Student: The target is an HTH tetR-type domain-containing protein from Gammaproteobacteria: MTAIKTKSKGGRPRQDQAGEAERRLLDAALQRFLACGFEGTSCEDIARAAGASKATLYARYANKEALFEAVVRRHVATLLMPAETTPALPLEGRLRHVGHGILEHALQADTLAMMRLVIATSNRTPLLAAEVNRIGWEGGFIRVRSAILAGPDQPTDPDALARQFIDLVFAPHQLRALLGEDRGVLIQGIPERVEWGVRMVGVAGLLG

The starting binder is: DKEEEEEDMEIAEPFLKELKELYKQVAERIKKGDNKSAKEFLEFYLEKIENALEFIEEVFEREKKRMKR

Structure prediction before any mutation:
Amino acid sequence: MTAIKTKSKGGRPRQDQAGEAERRLLDAALQRFLACGFEGTSCEDIARAAGASKATLYARYANKEALFEAVVRRHVATLLMPAETTPALPLEGRLRHVGHGILEHALQADTLAMMRLVIATSNRTPLLAAEVNRIGWEGGFIRVRSAILAGPDQPTDPDALARQFIDLVFAPHQLRALLGEDRGVLIQGIPERVEWGVRMVGVAGLLG
Amino acid sequence: DKEEEEEDMEIAEPFLKELKELYKQVAERIKKGDNKSAKEFLEFYLEKIENALEFIEEVFEREKKRMKR
């Protein structure tokens, strides 16, 4: 191959190298935003940390707000990553497993720091906060629903079960963390929160 | 049966109290805040807390009627 594909349309670097350069910019930006906050971070510092020029950064992102939005959207997309295989358990066990996993993910230090930063920066990036909530909730719903559907013992309405379970388990616990309650205490409380959620949906008749 | 249902309700009470306290905290922050996007972020959580409260209160009312039978 004489590299005709790579030279006919592209400048250098190639498209896969451009994606890698973008990944480095977003990685550096994530670390700087989390370490220094939005106001304390400059695009020049991000470019330097990524091994790129300011011109290269601005060719991809019009300003610091656009770069911040891109970093946040990439991070939130990790919330949509598939959970590991659902274990071969009865429905209650599948709910306990996925509930534990969702809360562990929701309480990760980087996740909480990012969400707080989005809230603090919302006057500069006004639509981002709503988008973060929507994507995070949808990701959690998809994961719980998948766990429910992974076994033969099916509830009458899997969607209703997943929504009620998330409302009971995910939102209140993550909100307490965002409001400043001790993360370590909240992590220790995960088994109790999950068990309570399973019992409540069970008493309500949603497991059958 | 009745003993299990009473035990389940006793376990649920601290979480119900927690949800009511969270509702108050979020509602106050929404009322006092002047950042529209931050209000919208918190209103999302308020909606989820309301859904949970309504659900649990309906469960409590149904179990109370069943136990009085």
């Amino acid at each position: 191959m004489t590299a005709i594909k790579t030279k006919s349309k592209g400048g250098r670097p190639r498209q896969d190298q451009a994606g890698e350069a973008e990944r480095r910019l977003l990685d550096a930006a994530l670390q700087r935003f989390l370490a220094c906050g939005f106001e304390g971070t400059s695009c020049e510092d991000i470019a330097r940390a990524a091994g790129a020029s300011k011109a290269t950064l601005y060719a991809r992102y019009a300003n610091k707000e656009a770069l911040f939005e891109a970093v946040v959207r990439r991070h939130v997309a990790t919330l949509l990553m598939p959970a590991e295989t659902t274990p071969a358990l009865p429905l209650e066990g599948r709910l306990r497993h996925v509930g534990h996993g969702i809360l562990e993910h929701a309480l990760q230090a980087d996740t909480l720091a990012m969400m707080r930063l989005v809230i603090a920066t919302s006057n500069r990036t006004p639509l981002l906060a709503a988008e973060v909530n929507r994507i995070g909730w949808e990701g959690g719903f998809i994961r719980v629903r998948s766990a429910i559907l992974a076994g033969p013992d099916q509830p009458t309405d899997p969607d209703a079960l997943a929504r009620q379970f998330i409302d009971l388990v995910f939102a209140p616990h993550q909100l307490r963390a965002l409001l400043g309650e001790d993360r370590g205490v909240l992590i220790q409380g995960i088994p109790e929160r999950v068990e309570w959620g399973v019992r409540m949906v069970g008493v309500a008749g949603l497991l059958g | 049966d009745k003993e299990e249902e009473e035990e389940d309700m006793e376990i649920a009470e601290p979480f119900l109290k927690e949800l009511k306290e969270l509702y108050k905290q979020v509602a106050e922050r929404i009322k006092k805040g002047d950042n529209k996007s931050a209000k919208e972020f918190l209103e999302f959580y308020l909606e989820k807390i309301e859904n949970a409260l309504e659900f649990i209160e309906e469960v409590f009312e149904r179990e109370k009627k069943r136990m009085k039978r």

Where do they meet?

Tutor: The binder's two helices lie across a mostly helical site, with nonpolar patches around I119, L175 and M200 and charges such as R176, R193 and R199. Every residue we discuss above position 100 is the target's; the rest are the binder's. All structures and binding outcomes here come from prediction, not measurement.

Student: The first design makes the changes E18Q and F41N. E18 forms salt bridges with R176 and R193, while F41 lies against M115, I119, A129, N133 and L178. What happens?

Tutor: The pair is predicted to impair binding greatly, so the starting design remains the incumbent, our best so far. Q18 only hydrogen-bonds to R193. N41 hydrogen-bonds to N133 but leaves M115 and L178. Lost charge pairing and lost nonpolar contact could both contribute.

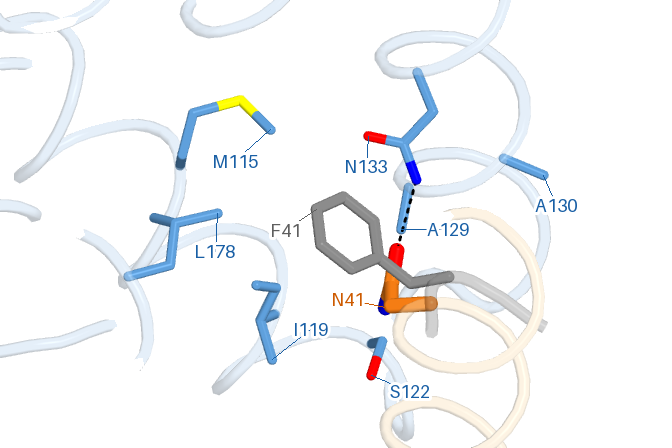
F41N is shown near M115, I119, N133 and L178, with the old side chain gray, the new one orange and target residues blue. The close-ups each come from a single predicted structure, whose polar contacts are dashed; some don't hold up in repeat predictions, and the text doesn't count them.

Student: What about Q25R with A38Y? Q25 only grazes L179, as A38 does I119 and S122.

Tutor: This design is predicted to improve binding and becomes the incumbent. R25 rests against L179 and forms a salt bridge with E181, while Y38 settles against I119. Both larger side chains reach surface that was hardly used, so either could be responsible.

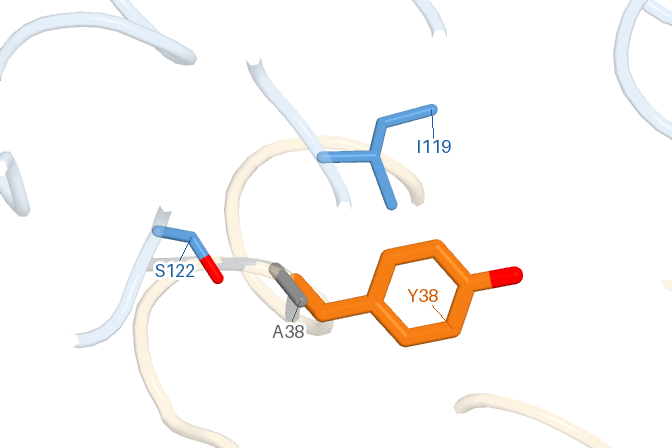
A38Y is shown beside target residues I119 and S122.

Student: Next come F41Y and L42I. F41 sits in that patch around I119, and L42 just brushes L175.

Tutor: Together they are predicted to impair binding severely, and both are dropped. Y41 keeps most neighbors but loses A129 and the backbone hydrogen bond to N133. I42 meets L178, and Y45 loses its hydrogen bond to Q174. The added hydroxyl or the branched isoleucine may disturb a close fit.

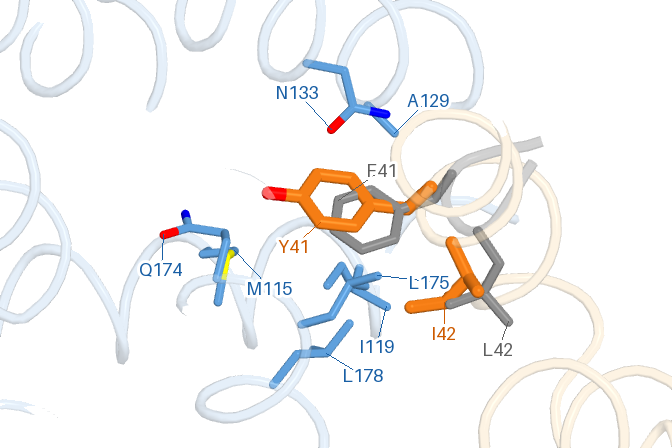
F41Y and L42I are shown with M115, I119, L175 and L178.

Student: And F41Y with F44R, where F44 lies against N133 and W137?

Tutor: That is also predicted to impair binding, though less heavily, and the incumbent stays. Y41 holds only I119 and N133, and R44 leaves W137. Both designs containing Y41 fare badly, which casts suspicion on it without isolating it.

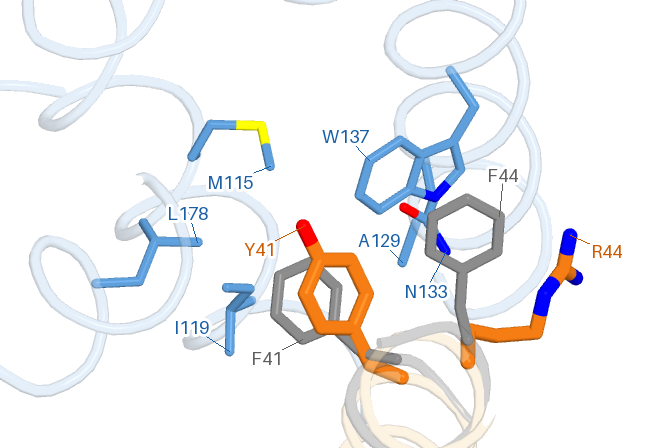
F41Y and F44R are shown with I119, N133 and W137.

Student: On the first helix, I11 skims W196 and R199, and F15 contacts E192, R193 and W196. How do I11E and F15H fare?

Tutor: Predicted binding is essentially unchanged, and neither is kept. E11 has no lasting contact, and D8 loses its salt bridge to R199. H15 stays against W196 and hydrogen-bonds to E192, perhaps offsetting those losses.

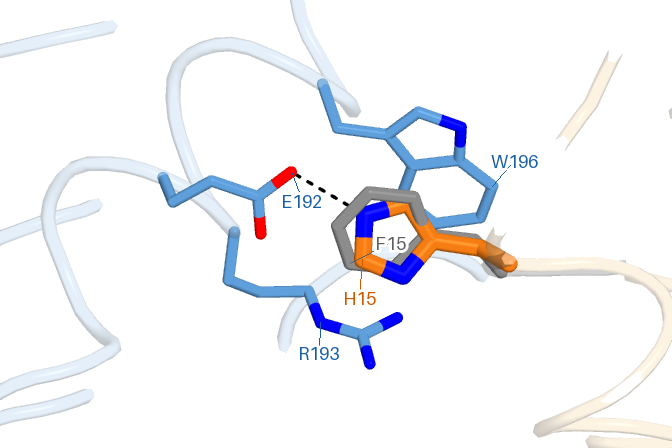
F15H is shown with E192, R193 and W196.

Student: Suppose we combine F15Y, V26M and R29Y. F15 has the same neighbors, V26 touches L175, and R29 touches L179.

Tutor: The combination is predicted to impair binding sharply and is discarded. Y15 hydrogen-bonds to E192 and M26 still meets L175, but Y29 has no stable partner, and L19 loses W196. Giving up L179 may matter, though these changes cannot be separated.

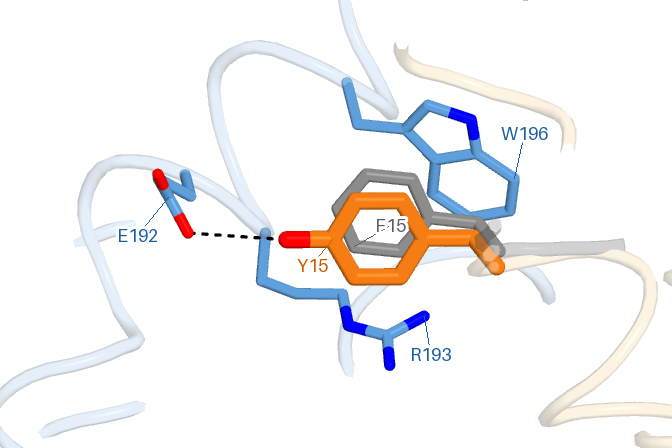
F15Y is shown with E192, R193 and W196.

Student: How about F15H with F55W? F15 is by W196, and F55 nestles among Q164, L168, M200, V201, A204 and L206.

Tutor: They are predicted to impair binding, so the incumbent stands. W55 keeps the same neighbors and H15 again bonds to E192, but L19 loses W196 and K48 loses A171. Since H15 appeared in a neutral design, I suspect the bulkier tryptophan shifts the helices.

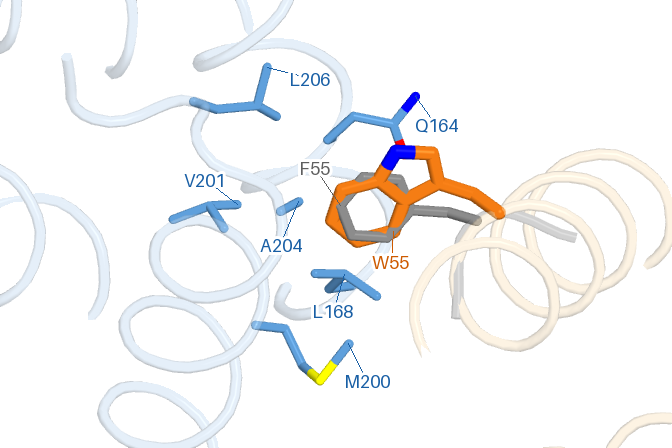
F55W is shown among Q164, L168, M200, V201, A204 and L206.

Student: And replacing those same phenylalanines through F15Y and F55W?

Tutor: Again the design is predicted to impair binding and is set aside. Y15 touches R193 and W196, W55 occupies the same pocket, and L19 again loses W196. That fits tryptophan being too large, although position 15 changes both times.

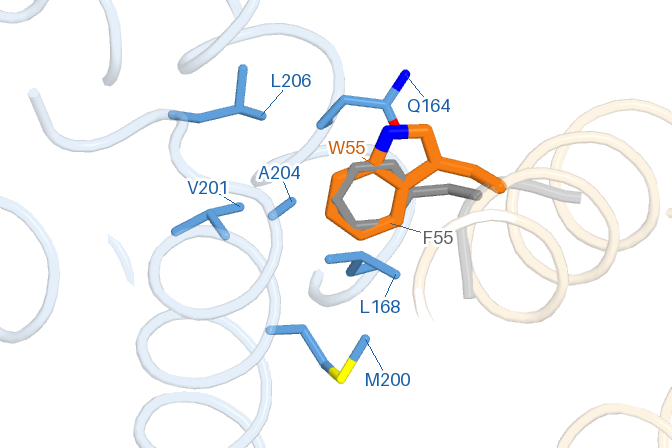
F55W is shown with target residues including L168, M200 and L206.

Student: What do I49V and E63L do? I49 has only glancing contact with L175, and E63 rests against V203.

Tutor: They are predicted to improve binding, giving a new incumbent. V49 still only grazes L175, while L63 offers V203 a nonpolar partner, plausibly a better match than glutamate. The pose also adjusts: E7 pairs with R199, and I11 reaches R199 and M200, while L19 and I56 leave W196. The gain may come partly from that shift.

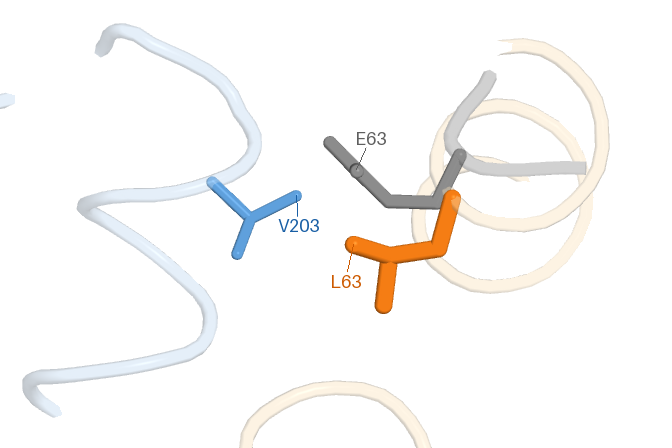
E63L is shown beside V203, with the old binder laid onto the new pose.

Student: Take Y45M and K48I. Y45 contacts A171, L175 and L178 and hydrogen-bonds to Q174; K48 lies along W137 and A171.

Tutor: These are predicted to impair binding substantially, and neither survives. M45 loses Q174 and L178, I48 loses W137, and N51's hydrogen bond to D167 disappears. This central stretch seems to need reach and some polarity, beyond mere hydrophobicity.

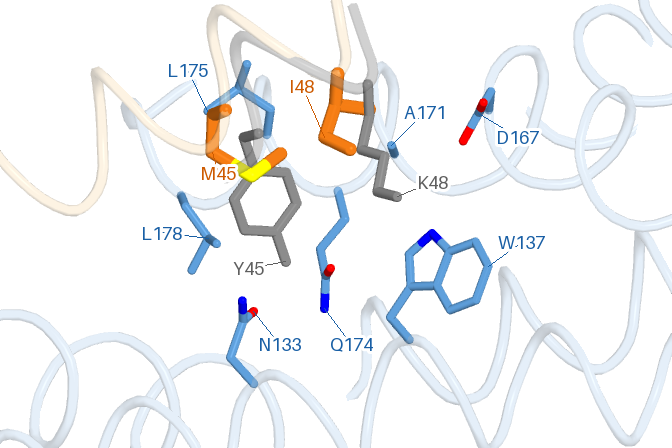
Y45M and K48I are shown with W137, A171, Q174, L175 and L178.

Student: What of Y38A with V59I? Y38 touches I119, and V59 touches V203.

Tutor: The prediction is roughly unchanged binding, so the incumbent keeps Y38 and V59. A38 scarcely reaches I119, I59 meets M200 instead of V203, and L63 also loses V203. Perhaps R25 drove the earlier gain, but I59 could be masking a cost of removing tyrosine.

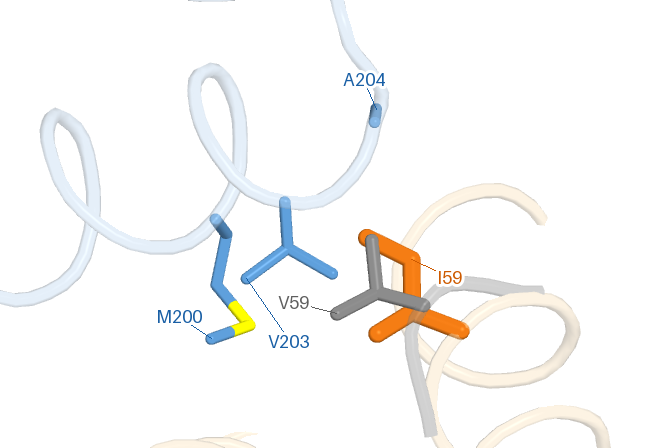
V59I is shown with M200, V203 and A204.

Student: Now consider E7T, E18G and L22Y. E7 pairs with R199, E18 pairs with R176 and R193, and L22 sits against P172, L175 and R176.

Tutor: This set is predicted to impair binding greatly and is rejected. T7 and G18 make no persistent contact, and Y22 only brushes R176 and E181. Salt bridges and nonpolar packing vanish together, and glycine may also destabilize the helix.

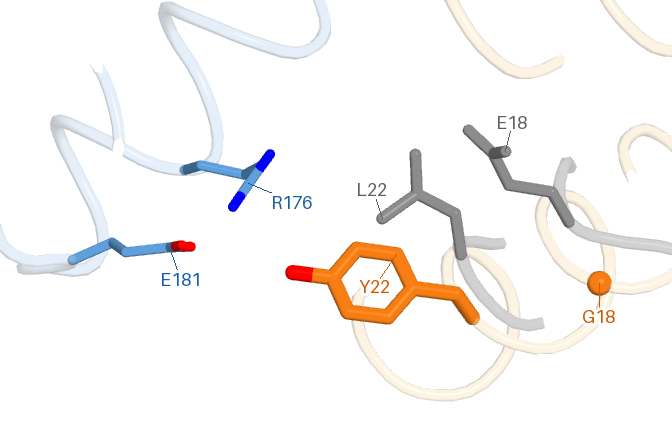
L22Y and E18G are shown with R176 and E181, with the old binder laid onto the new pose.

Student: And E18K with I56Q? E18 has those arginine partners, and I56 contacts L168 and M200.

Tutor: The two are predicted to impair binding, leaving the incumbent in place. K18 finds no partner, as expected for a positive charge near arginines. Q56 hydrogen-bonds to W196 and keeps M200 but loses L168. Every replacement of E18 accompanies a setback, suggesting its negative charge matters, although none is tested alone.

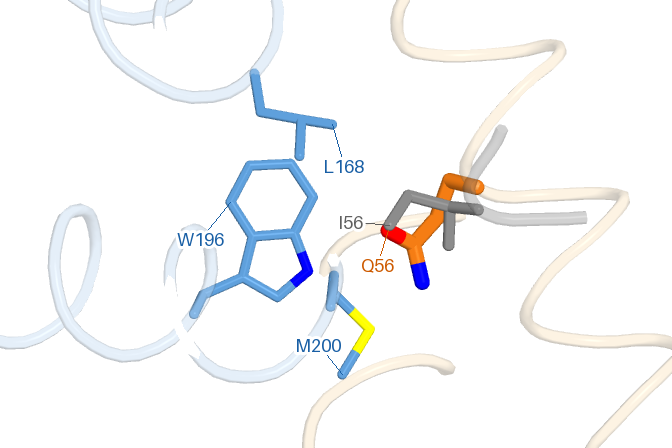
I56Q is shown with L168, W196 and M200.

Student: How do L42I and F55I fare? L42 has no consistent target contact here, and F55 fills its pocket between Q164 and L206.

Tutor: They are predicted to impair binding severely, so neither carries forward. I42 merely skims L175. I55 retains Q164 and L168 but loses M200, V201, A204 and L206. Isoleucine probably underfills a pocket that tryptophan may crowd, though L42I also appeared in an earlier large setback.

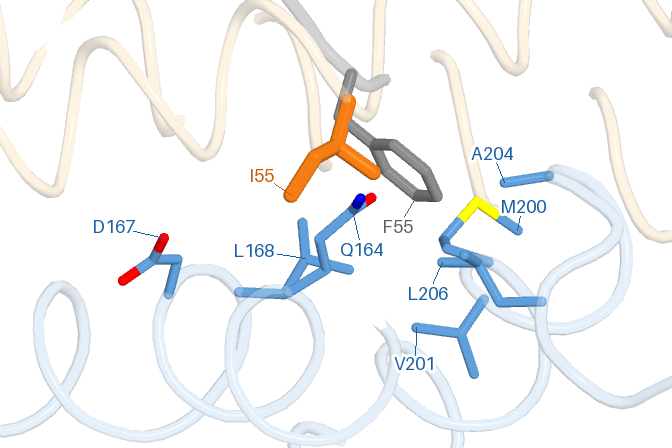
F55I is shown with Q164, L168, M200, V201, A204 and L206.

Student: What about F41M, Y45H and R62W? F41 now touches M115, I119, N133 and L178. Y45 contacts A171, L175 and L178 and bonds to Q174. R62 rests against A204 and hydrogen-bonds to the backbone of V203 and A204.

Tutor: This design is predicted to improve binding and takes over as incumbent. M41 fits against V118, I119, A129 and L178; H45 against A171, Q174 and L175; and W62 against V203. N35 and S37 gain hydrogen bonds to I119 and S122. Flexible, nonpolar methionine may suit the patch better than asparagine or tyrosine, while histidine preserves a polar ring that M45 lacked. No single change can take the credit.

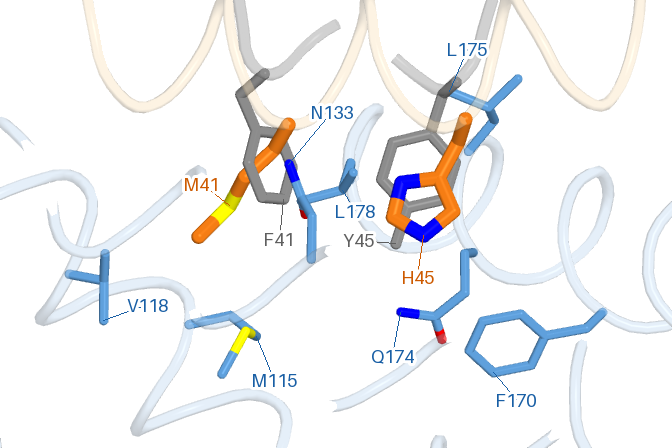
F41M and Y45H are shown with M115, V118, Q174, L175 and L178.

Student: Which design is best overall?

Tutor: That last one, carrying Q25R, A38Y, F41M, Y45H, I49V, R62W and E63L. It is predicted to bind far better than the start, with a confidently modelled interface: DKEEEEEDMEIAEPFLKELKELYKRVAERIKKGDNKSYKEMLEFHLEKVENALEFIEEVFEWLKKRMKR

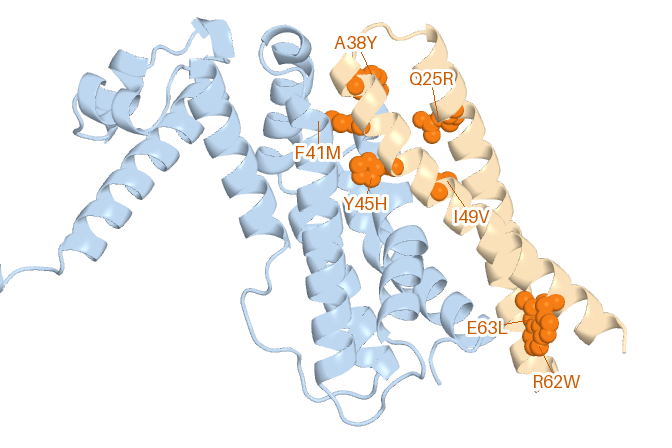
The final complex shows the target in pale blue and the binder in pale orange, with side chains that differ from the start as orange spheres.

Student: So what does this target want from a binder?

Tutor: With the caution that changes always came in groups, the predictions favor nonpolar anchors: phenylalanine at 55 in the L168 and M200 pocket, methionine or phenylalanine at 41 by I119, and leucine at 22 by P172 and L175. In the middle, they favor a polar ring at 45 near Q174, with F44 and K48 against W137. Nonpolar side chains at 59, 62 and 63 suit V203.

Around these, they favor complementary charges: E18 for R176 and R193, E7 and D8 for R199, and R25 for E181. Positions 11 and 38 look more forgiving, and 15 can take histidine. The predictions argue against removing or reversing the charge at 18, putting asparagine or tyrosine at 41, making both 45 and 48 purely nonpolar, or giving 55 a larger or smaller side chain.